Mutating a Minibinder Against a Bacillales Mobile Element Protein

The target was a mobile element protein from Bacillales, possibly a single domain of it. The site examined combined exposed loops with neighboring helices, and the binder was a helical miniprotein of 94 residues.

Target sequence: MKDTIKYVGLDVSKEKIAVAIAEEGREEPRYYGLIPHTTEAIKKLLKKLGEPSALRVCYEAGPTGYPLYRLLLSLGVHCDVIAPSLIPKRPGERIKTDRRDSIRLAHLYRAGELTSIYVPTPEDEALRDLVRAREDAKEDELRLNIA

Starting binder: SAEFLYENLQEVIDILESAFPKDKEIREALEELREELERARRRGDEKEFEDVAIKLMDVLEEAWEKYGKDPEKRRELTRAMNLLMDVFDYFIFN

In silico complex, binder last:
Amino acid sequence: MKDTIKYVGLDVSKEKIAVAIAEEGREEPRYYGLIPHTTEAIKKLLKKLGEPSALRVCYEAGPTGYPLYRLLLSLGVHCDVIAPSLIPKRPGERIKTDRRDSIRLAHLYRAGELTSIYVPTPEDEALRDLVRAREDAKEDELRLNIA
Amino acid sequence: SAEFLYENLQEVIDILESAFPKDKEIREALEELREELERARRRGDEKEFEDVAIKLMDVLEEAWEKYGKDPEKRRELTRAMNLLMDVFDYFIFN
């Protein structure tokens, strides 16, 4: 199988996603373009980029939350959510564009220089809720036994 | 619900206070946000909870920039981030 790995950097907002691609190897990342932040547009993008198993997608954690991460996983695409502030903010000045941010993400992601965060599964969330309830019950029990 | 929002945001504040007790800027920001969170709870206004979440995201980003290379602090920052992302998920779907 000769599918080249594509490292995809997404600059995600509520309404649109800027997309950049760094193919496996040493070529410069390329800007793909801007797509609407919709399930339909994301699925179309992924079909254009190739086999899901050959895609590595990342985006920075932020107020858009995890729905994009969960969608990508459901489509068989590997996704990492990136810890904020790992991209240098001052290459001389604070110049930020959706295009430039997406290109830098793709570049750093391919280079292995980004720190990802663990995104909890629904099963992990259920377990955390059970542990919290058990701890609350233990605290109540201890209070009743103090005297 | 308001209880869900309150519990998650309160825990984010607790984690960050415990992880960075010597950082005056973070501690002072968290003290202000705790007061805002208590007001949001009393008023039951979900917009005020969202405002607190956005400000906590700013604090978390600063803390990550300062301390994110320390493995112990990264673990605490990740816990806080995940709770905060659950709050943002709430506002996306509601």

On the target, the site included a small-residue stretch from A61 to G65, followed by Y66 and P67, a loop from A83 to S85, and a charged helix bearing E125, R128, D129, R132 and D136. All structures and binding effects described here were computed, not measured. In each round, a script mutated the current lead, and the variant was compared with that lead. The first lead was the starting binder, which could not be placed reliably on the target.

Round 1 changed N to Y at position 8 in the binder's first helix, with F to K at position 88 and D to A at position 89 in its fourth. What these mutations produced was weaker predicted binding. Neither design had a trustworthy placement, so contacts could not explain the difference, and the starting binder was retained.

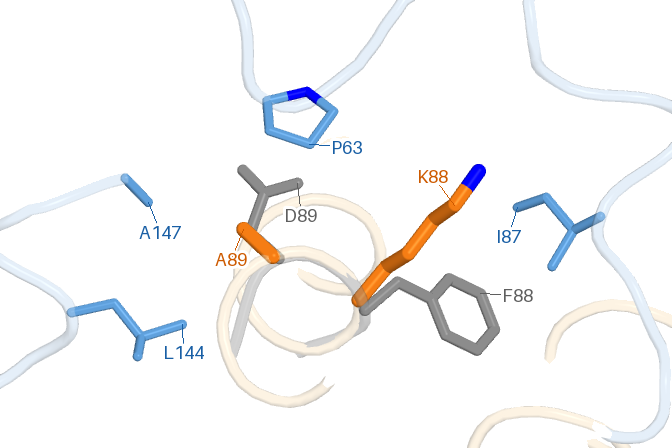
D to A at position 89 and F to K at position 88, with the old binder laid onto the new pose, old side chains in gray, new ones in orange, and target P63, I87, L144 and A147 in blue. Only one of the repeated predictions is pictured each time, with dashes for its possible hydrogen bonds; the discussion ignores those that don't recur across predictions.

Round 2 combined E to L at position 61, in the third helix, with M to Q at position 85, in the fourth. Our calculations indicated that the pair disfavored complex formation. The binding geometry remained uncertain, and both were discarded.

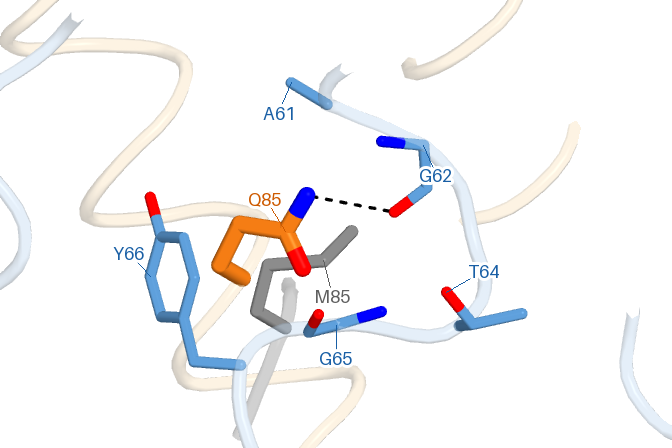
M to Q at position 85, with target A61, G62, T64, G65 and Y66.

In round 3, E to D at position 11, in the first helix, and N to F at position 82, in the fourth, likely made a looser binder. Again there was no dependable interface to interpret, and the lead stayed unchanged.

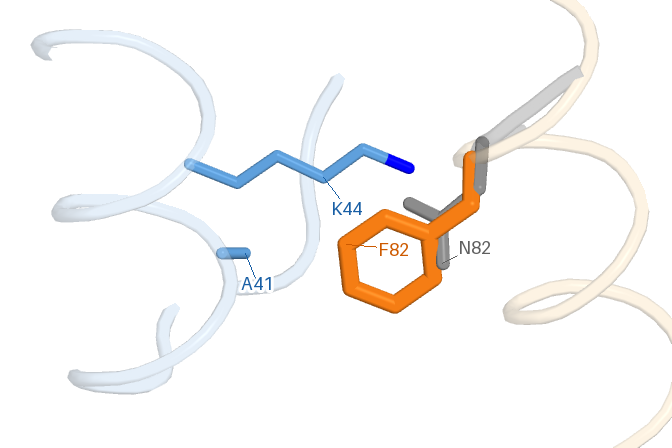
N to F at position 82, with the old binder laid onto the new pose and target A41 and K44 drawn.

Round 4 changed only D to R at position 86, in the fourth helix. This variant showed better predicted binding and became the current lead. A defined complex now emerged, in which R86 rested against the target's E125 and formed salt bridges with E125 and D129, despite the like charge of the target's R128 nearby. Aspartate would probably have been repelled by this acidic pair, whereas arginine offered the opposite charge on a long side chain.

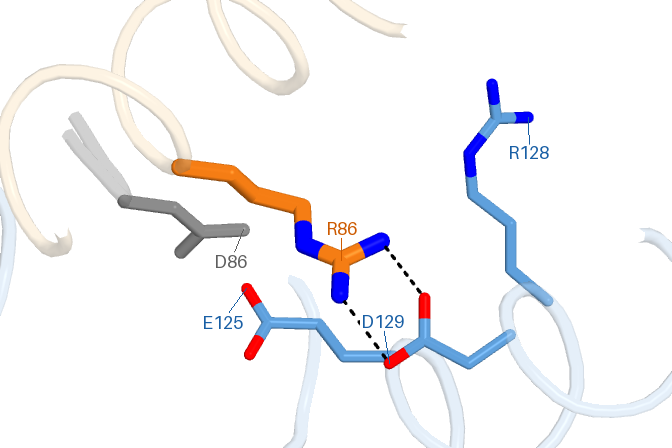
D to R at position 86, with target E125, R128 and D129.

Round 5 introduced N to E at position 8 and I to M at position 92, near the end of the fourth helix. Once these were made, the binder was predicted to grip more tightly, and both were kept. N8 had only grazed the target's R128 and R132, but E8 formed salt bridges with them. M92 kept isoleucine's contact with the target's T64 and exchanged P67 for K14. Elsewhere, the binder's E7 stopped packing against the target's R132, while the backbone of its E61 gained a hydrogen bond to the target's S85. Charge pairing plausibly helped, although neither mutation was tested alone.

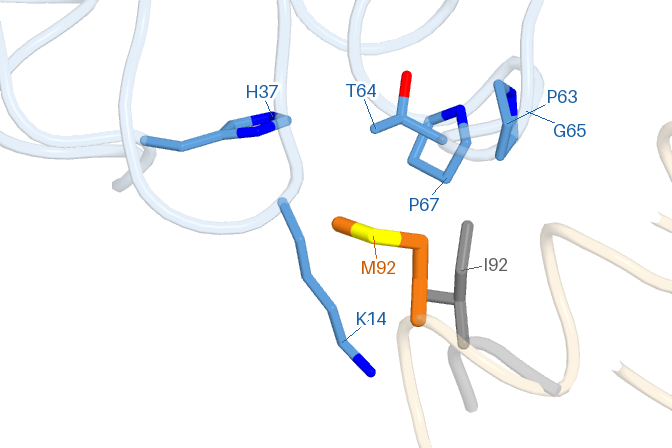
I to M at position 92, with target K14, H37, T64 and P67.

Round 6 made two mutations in the third helix, M to Y at position 57 and E to A at position 61. What they produced was tighter predicted binding, and the variant became the lead. M57 had contacted the target's P84; Y57 also covered the target's A61 and G62 and hydrogen bonded to the A61 backbone. Small residues leave backbone exposed, which suits a flat ring tipped with a hydroxyl. Alanine at binder position 61 preserved the contacts with the target's P84 and S85 while removing a negative charge near the target's E60. Either effect could have contributed.

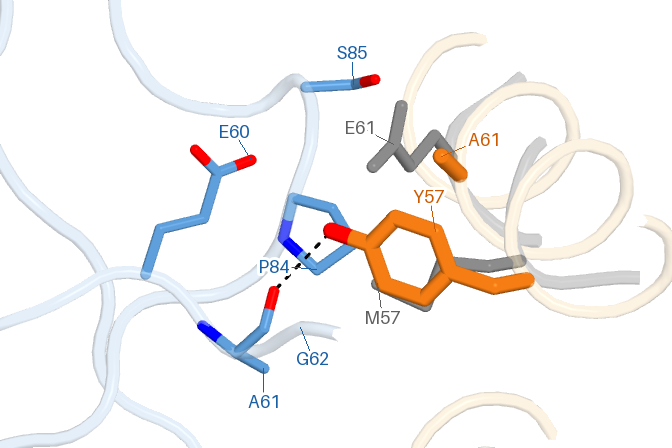
M to Y at position 57 and E to A at position 61, with target E60, A61, G62, P84 and S85.

Round 7 altered the fourth helix, with M to E at position 81, M to F at position 85 and D to N at position 89. Our calculations indicated that the set strongly disfavored complex formation, and it was rejected. In the lead, M81 lay against the target's A61 and P84, M85 against G62, G65 and Y66, and D89 touched P67 and hydrogen bonded to the Y66 backbone. The variant could not be placed reliably. Burying a charge at 81 or crowding the loop at 85 might have been responsible.

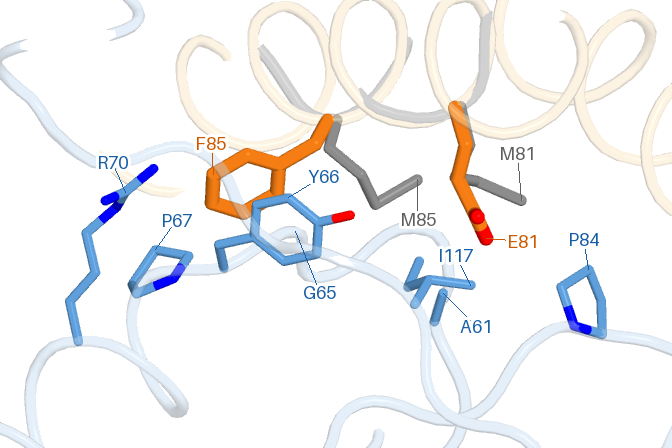
M to F at position 85 and M to E at position 81, with the variant laid onto the earlier design's pose beside target A61, G65, Y66 and P84.

In round 8, E to R at position 11 and Y back to M at position 57 likely made a much looser binder, and neither was kept. E11 had formed salt bridges with the target's R128 and R132, whereas R11 pressed a positive charge against R132. M57 still touched the target's G62 and P84 but lost the packing and hydrogen bond at A61. The binder's E7 and E8 also lost salt bridges, to target R132 and R128 respectively, and its R86 came close to R132. Both the charged patch and the loop contact thus appeared to suffer.

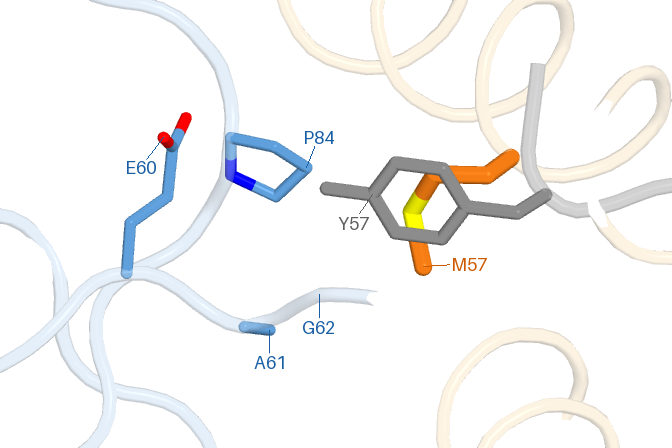
Y to M at position 57, with target E60, A61, G62 and P84.

Round 9 paired E to Q at position 11 with R to K at position 86. The variant showed far poorer predicted binding and was dropped. Neither new residue held a consistent contact, so E11's bridges to the target's arginines and R86's bridge to D129 were gone. The binder's L83 left the target's R128, and its D89 found a salt bridge with the target's R70, suggesting a shifted binder. Retaining a positive charge at 86 was insufficient in this pairing, though lysine could not be blamed alone.

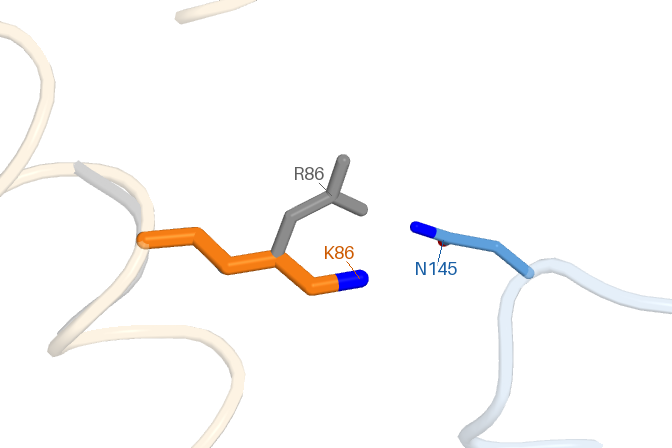
R to K at position 86, with the old binder laid onto the new pose and target N145 drawn.

Round 10 changed A to S at position 61 and L to W at position 83, in the fourth helix. With these in place, the binder was predicted to grip about as tightly as the current lead, which was retained. S61 still touched the target's P84 but lost the backbone hydrogen bond to S85. W83 extended leucine's contact with the target's R128 to R132, while the binder's E11 lost its bridges to both. New packing may have offset the losses, so those bridges did not appear indispensable.

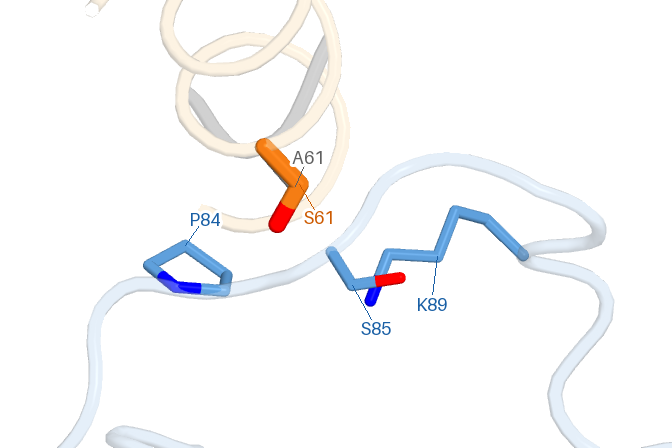
A to S at position 61, with target P84, S85 and K89.

In round 11, what F to L at position 93 produced was tighter predicted binding, and this mutation at the end of the fourth helix was carried forward. Both side chains lay against the target's P67, and the binder's neighboring M92 gained contact with the target's H37. The smaller leucine perhaps let the helix end settle more snugly.

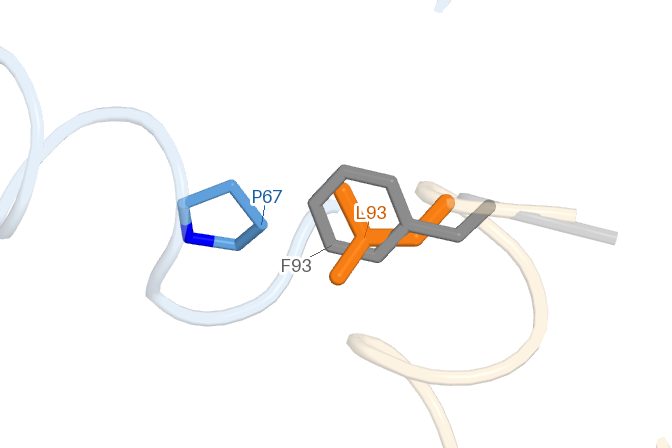
F to L at position 93, with target P67.

Round 12 introduced E to P at position 11 and F to W at position 88. Our calculations indicated that they greatly disfavored complex formation, so the lead stood. E11 had paired with the target's R128 and R132, and F88 had covered its G62 and P63, but the variant had no credible placement. Proline removes the charge and tends to disrupt helices, while tryptophan may have been too large for the loop surface.

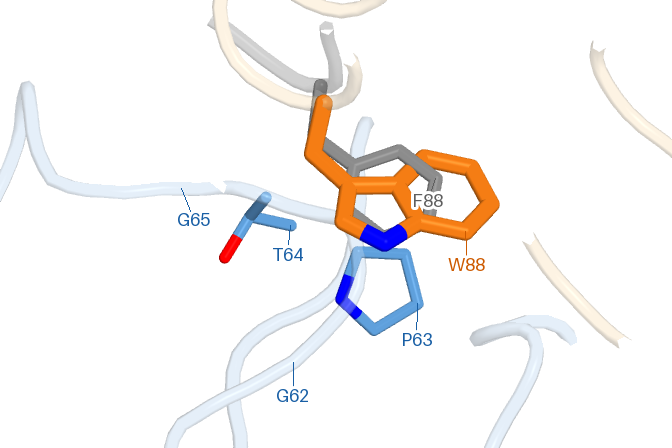
F to W at position 88, with target G62, P63, T64 and G65.

In round 13, W to S at position 64, in the third helix, and R to D at position 74, in the fourth, likely made a far looser binder and were discarded. W64 had covered the target's A83, P84 and I117, whereas S64 scarcely reached P84. D74 lost arginine's marginal contact with the target's T115, and the binder's M92 lost a contact it had by then with the target's P67. Stripping a large ring from a nonpolar patch seemed the likelier cause, though it was not isolated.

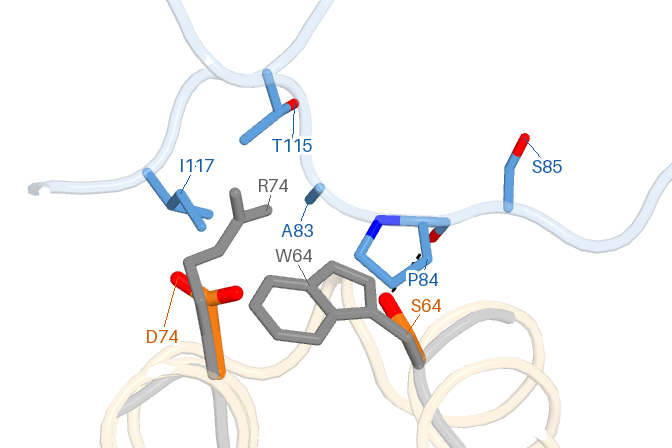
W to S at position 64 and R to D at position 74, with target A83, P84, T115 and I117.

Round 14 combined R to K at position 74 with D to R at position 89. The variant showed much poorer predicted binding and was set aside, with no reliable complex to inspect. R74 had only brushed the target's T115, while D89 had touched P67 and hydrogen bonded to the Y66 backbone. A short carboxylate can accept a hydrogen bond from a backbone amide, which the arginine side chain cannot, so position 89 was the stronger suspect.

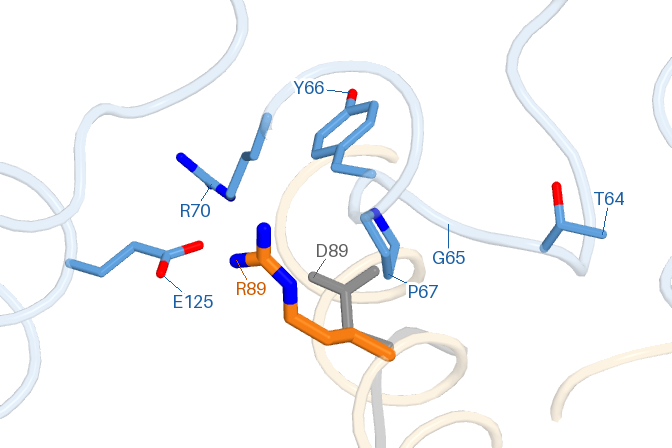
D to R at position 89, with the variant laid onto the earlier design's pose beside target Y66, P67 and R70.

Round 15 made three mutations, E to L at position 11, Y to D at position 57 and F to L at position 88. Once they were made, the binder was predicted to grip far more loosely, and none was kept. Its placement became uncertain. The mutations removed an acidic partner of the target's R128 and R132, along with the rings covering its A61 to P63 stretch. Aspartate at 57 might also have been repelled by the target's E60.

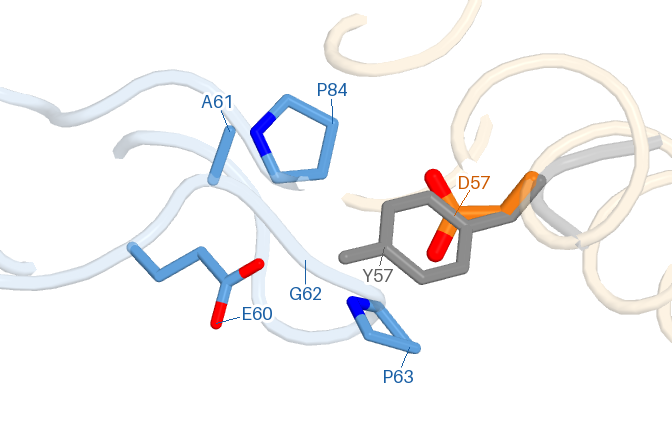
Y to D at position 57, with the variant laid onto the earlier design's pose beside target E60, A61, G62 and P84.

In round 16, what E to R at position 3 produced was essentially unaltered predicted binding, and the lead remained. Neither residue, near the start of the first helix, made lasting contact with the target, which probably explained why the charge reversal mattered so little.

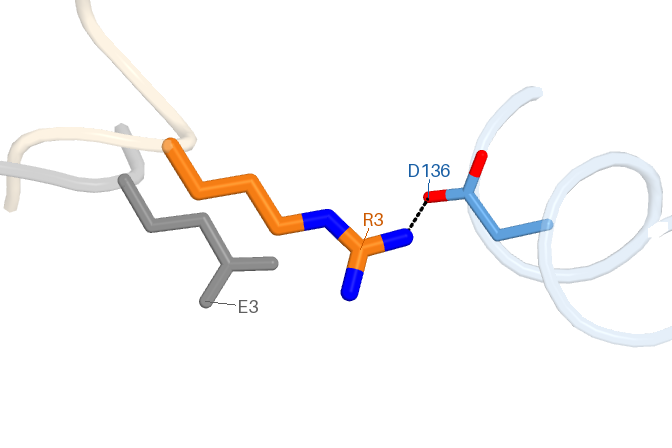
E to R at position 3, with target D136.

Round 17 changed E to Y at position 50 and W to F at position 64, both in the third helix, and M to L at position 81. Our calculations indicated that the set favored complex formation, and it was adopted. Position 50 traded a glancing contact with the target's K14 for one with P63. F64 kept the target's A83 and P84 but gave up I117, and L81 preserved methionine's contacts with the target's A61 and P84. The binder's I54 gained contact with the target's P63, while its D89 lost contact with P67. A subtly improved nonpolar fit was possible, but the contacts did not single out a cause.

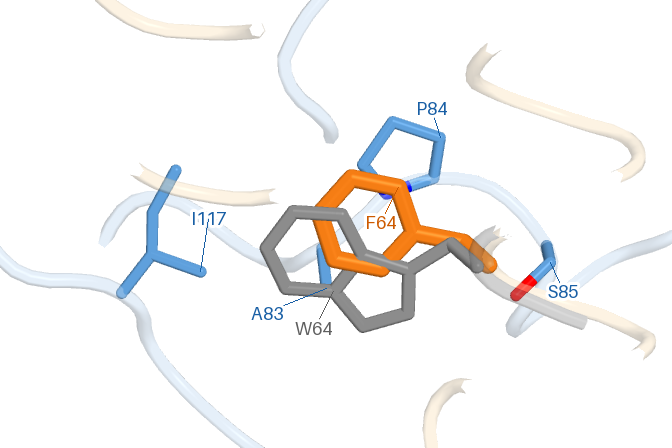
W to F at position 64, with target A83, P84, S85 and I117.

The round 17 variant was the best design overall, with a confidently modelled interface and far better predicted binding than the starting binder. It carried E8, Y50, Y57, A61, F64, L81, R86, M92 and L93.

Final binder: SAEFLYEELQEVIDILESAFPKDKEIREALEELREELERARRRGDEKEFYDVAIKLYDVLAEAFEKYGKDPEKRRELTRALNLLMRVFDYFMLN

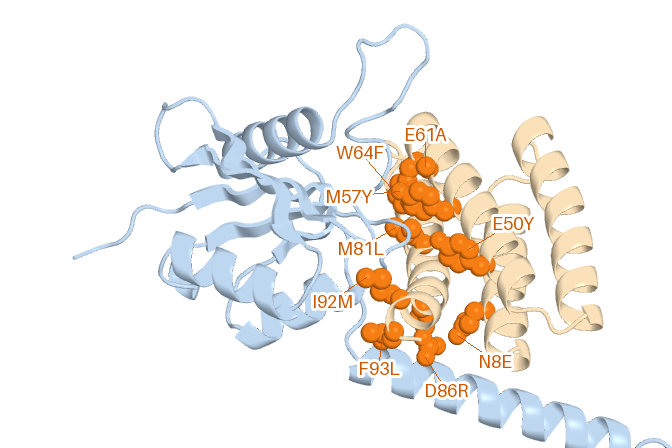
The final complex, with the target in pale blue, the binder in pale orange, and side chains that differ from the start as orange spheres.

Taken together, the predictions favored a binder that matched both charges on the target's helix. Arginine at binder position 86 met the target's E125 and D129, a choice supported by a single-mutation comparison, while glutamates at 7, 8 and 11 faced the target's R128 and R132. Over the target's loops, the favored surface was largely nonpolar: tyrosine at 57 for packing and a backbone hydrogen bond, aromatic rings at 64 and 88, and aliphatic or methionine side chains at 54, 81, 85 and 92. Leucine was preferred to phenylalanine at 93, against the target's P67. The binder's N82 and D89 supplied hydrogen bonds to the target's Y66, and N82 also to the Y118 backbone.

The predictions argued against an acid at binder position 86 and, less certainly because the mutations came in groups, against positive charge at 11 or 89, proline in the first helix, acids at 57 or 81, and a small polar residue at 64.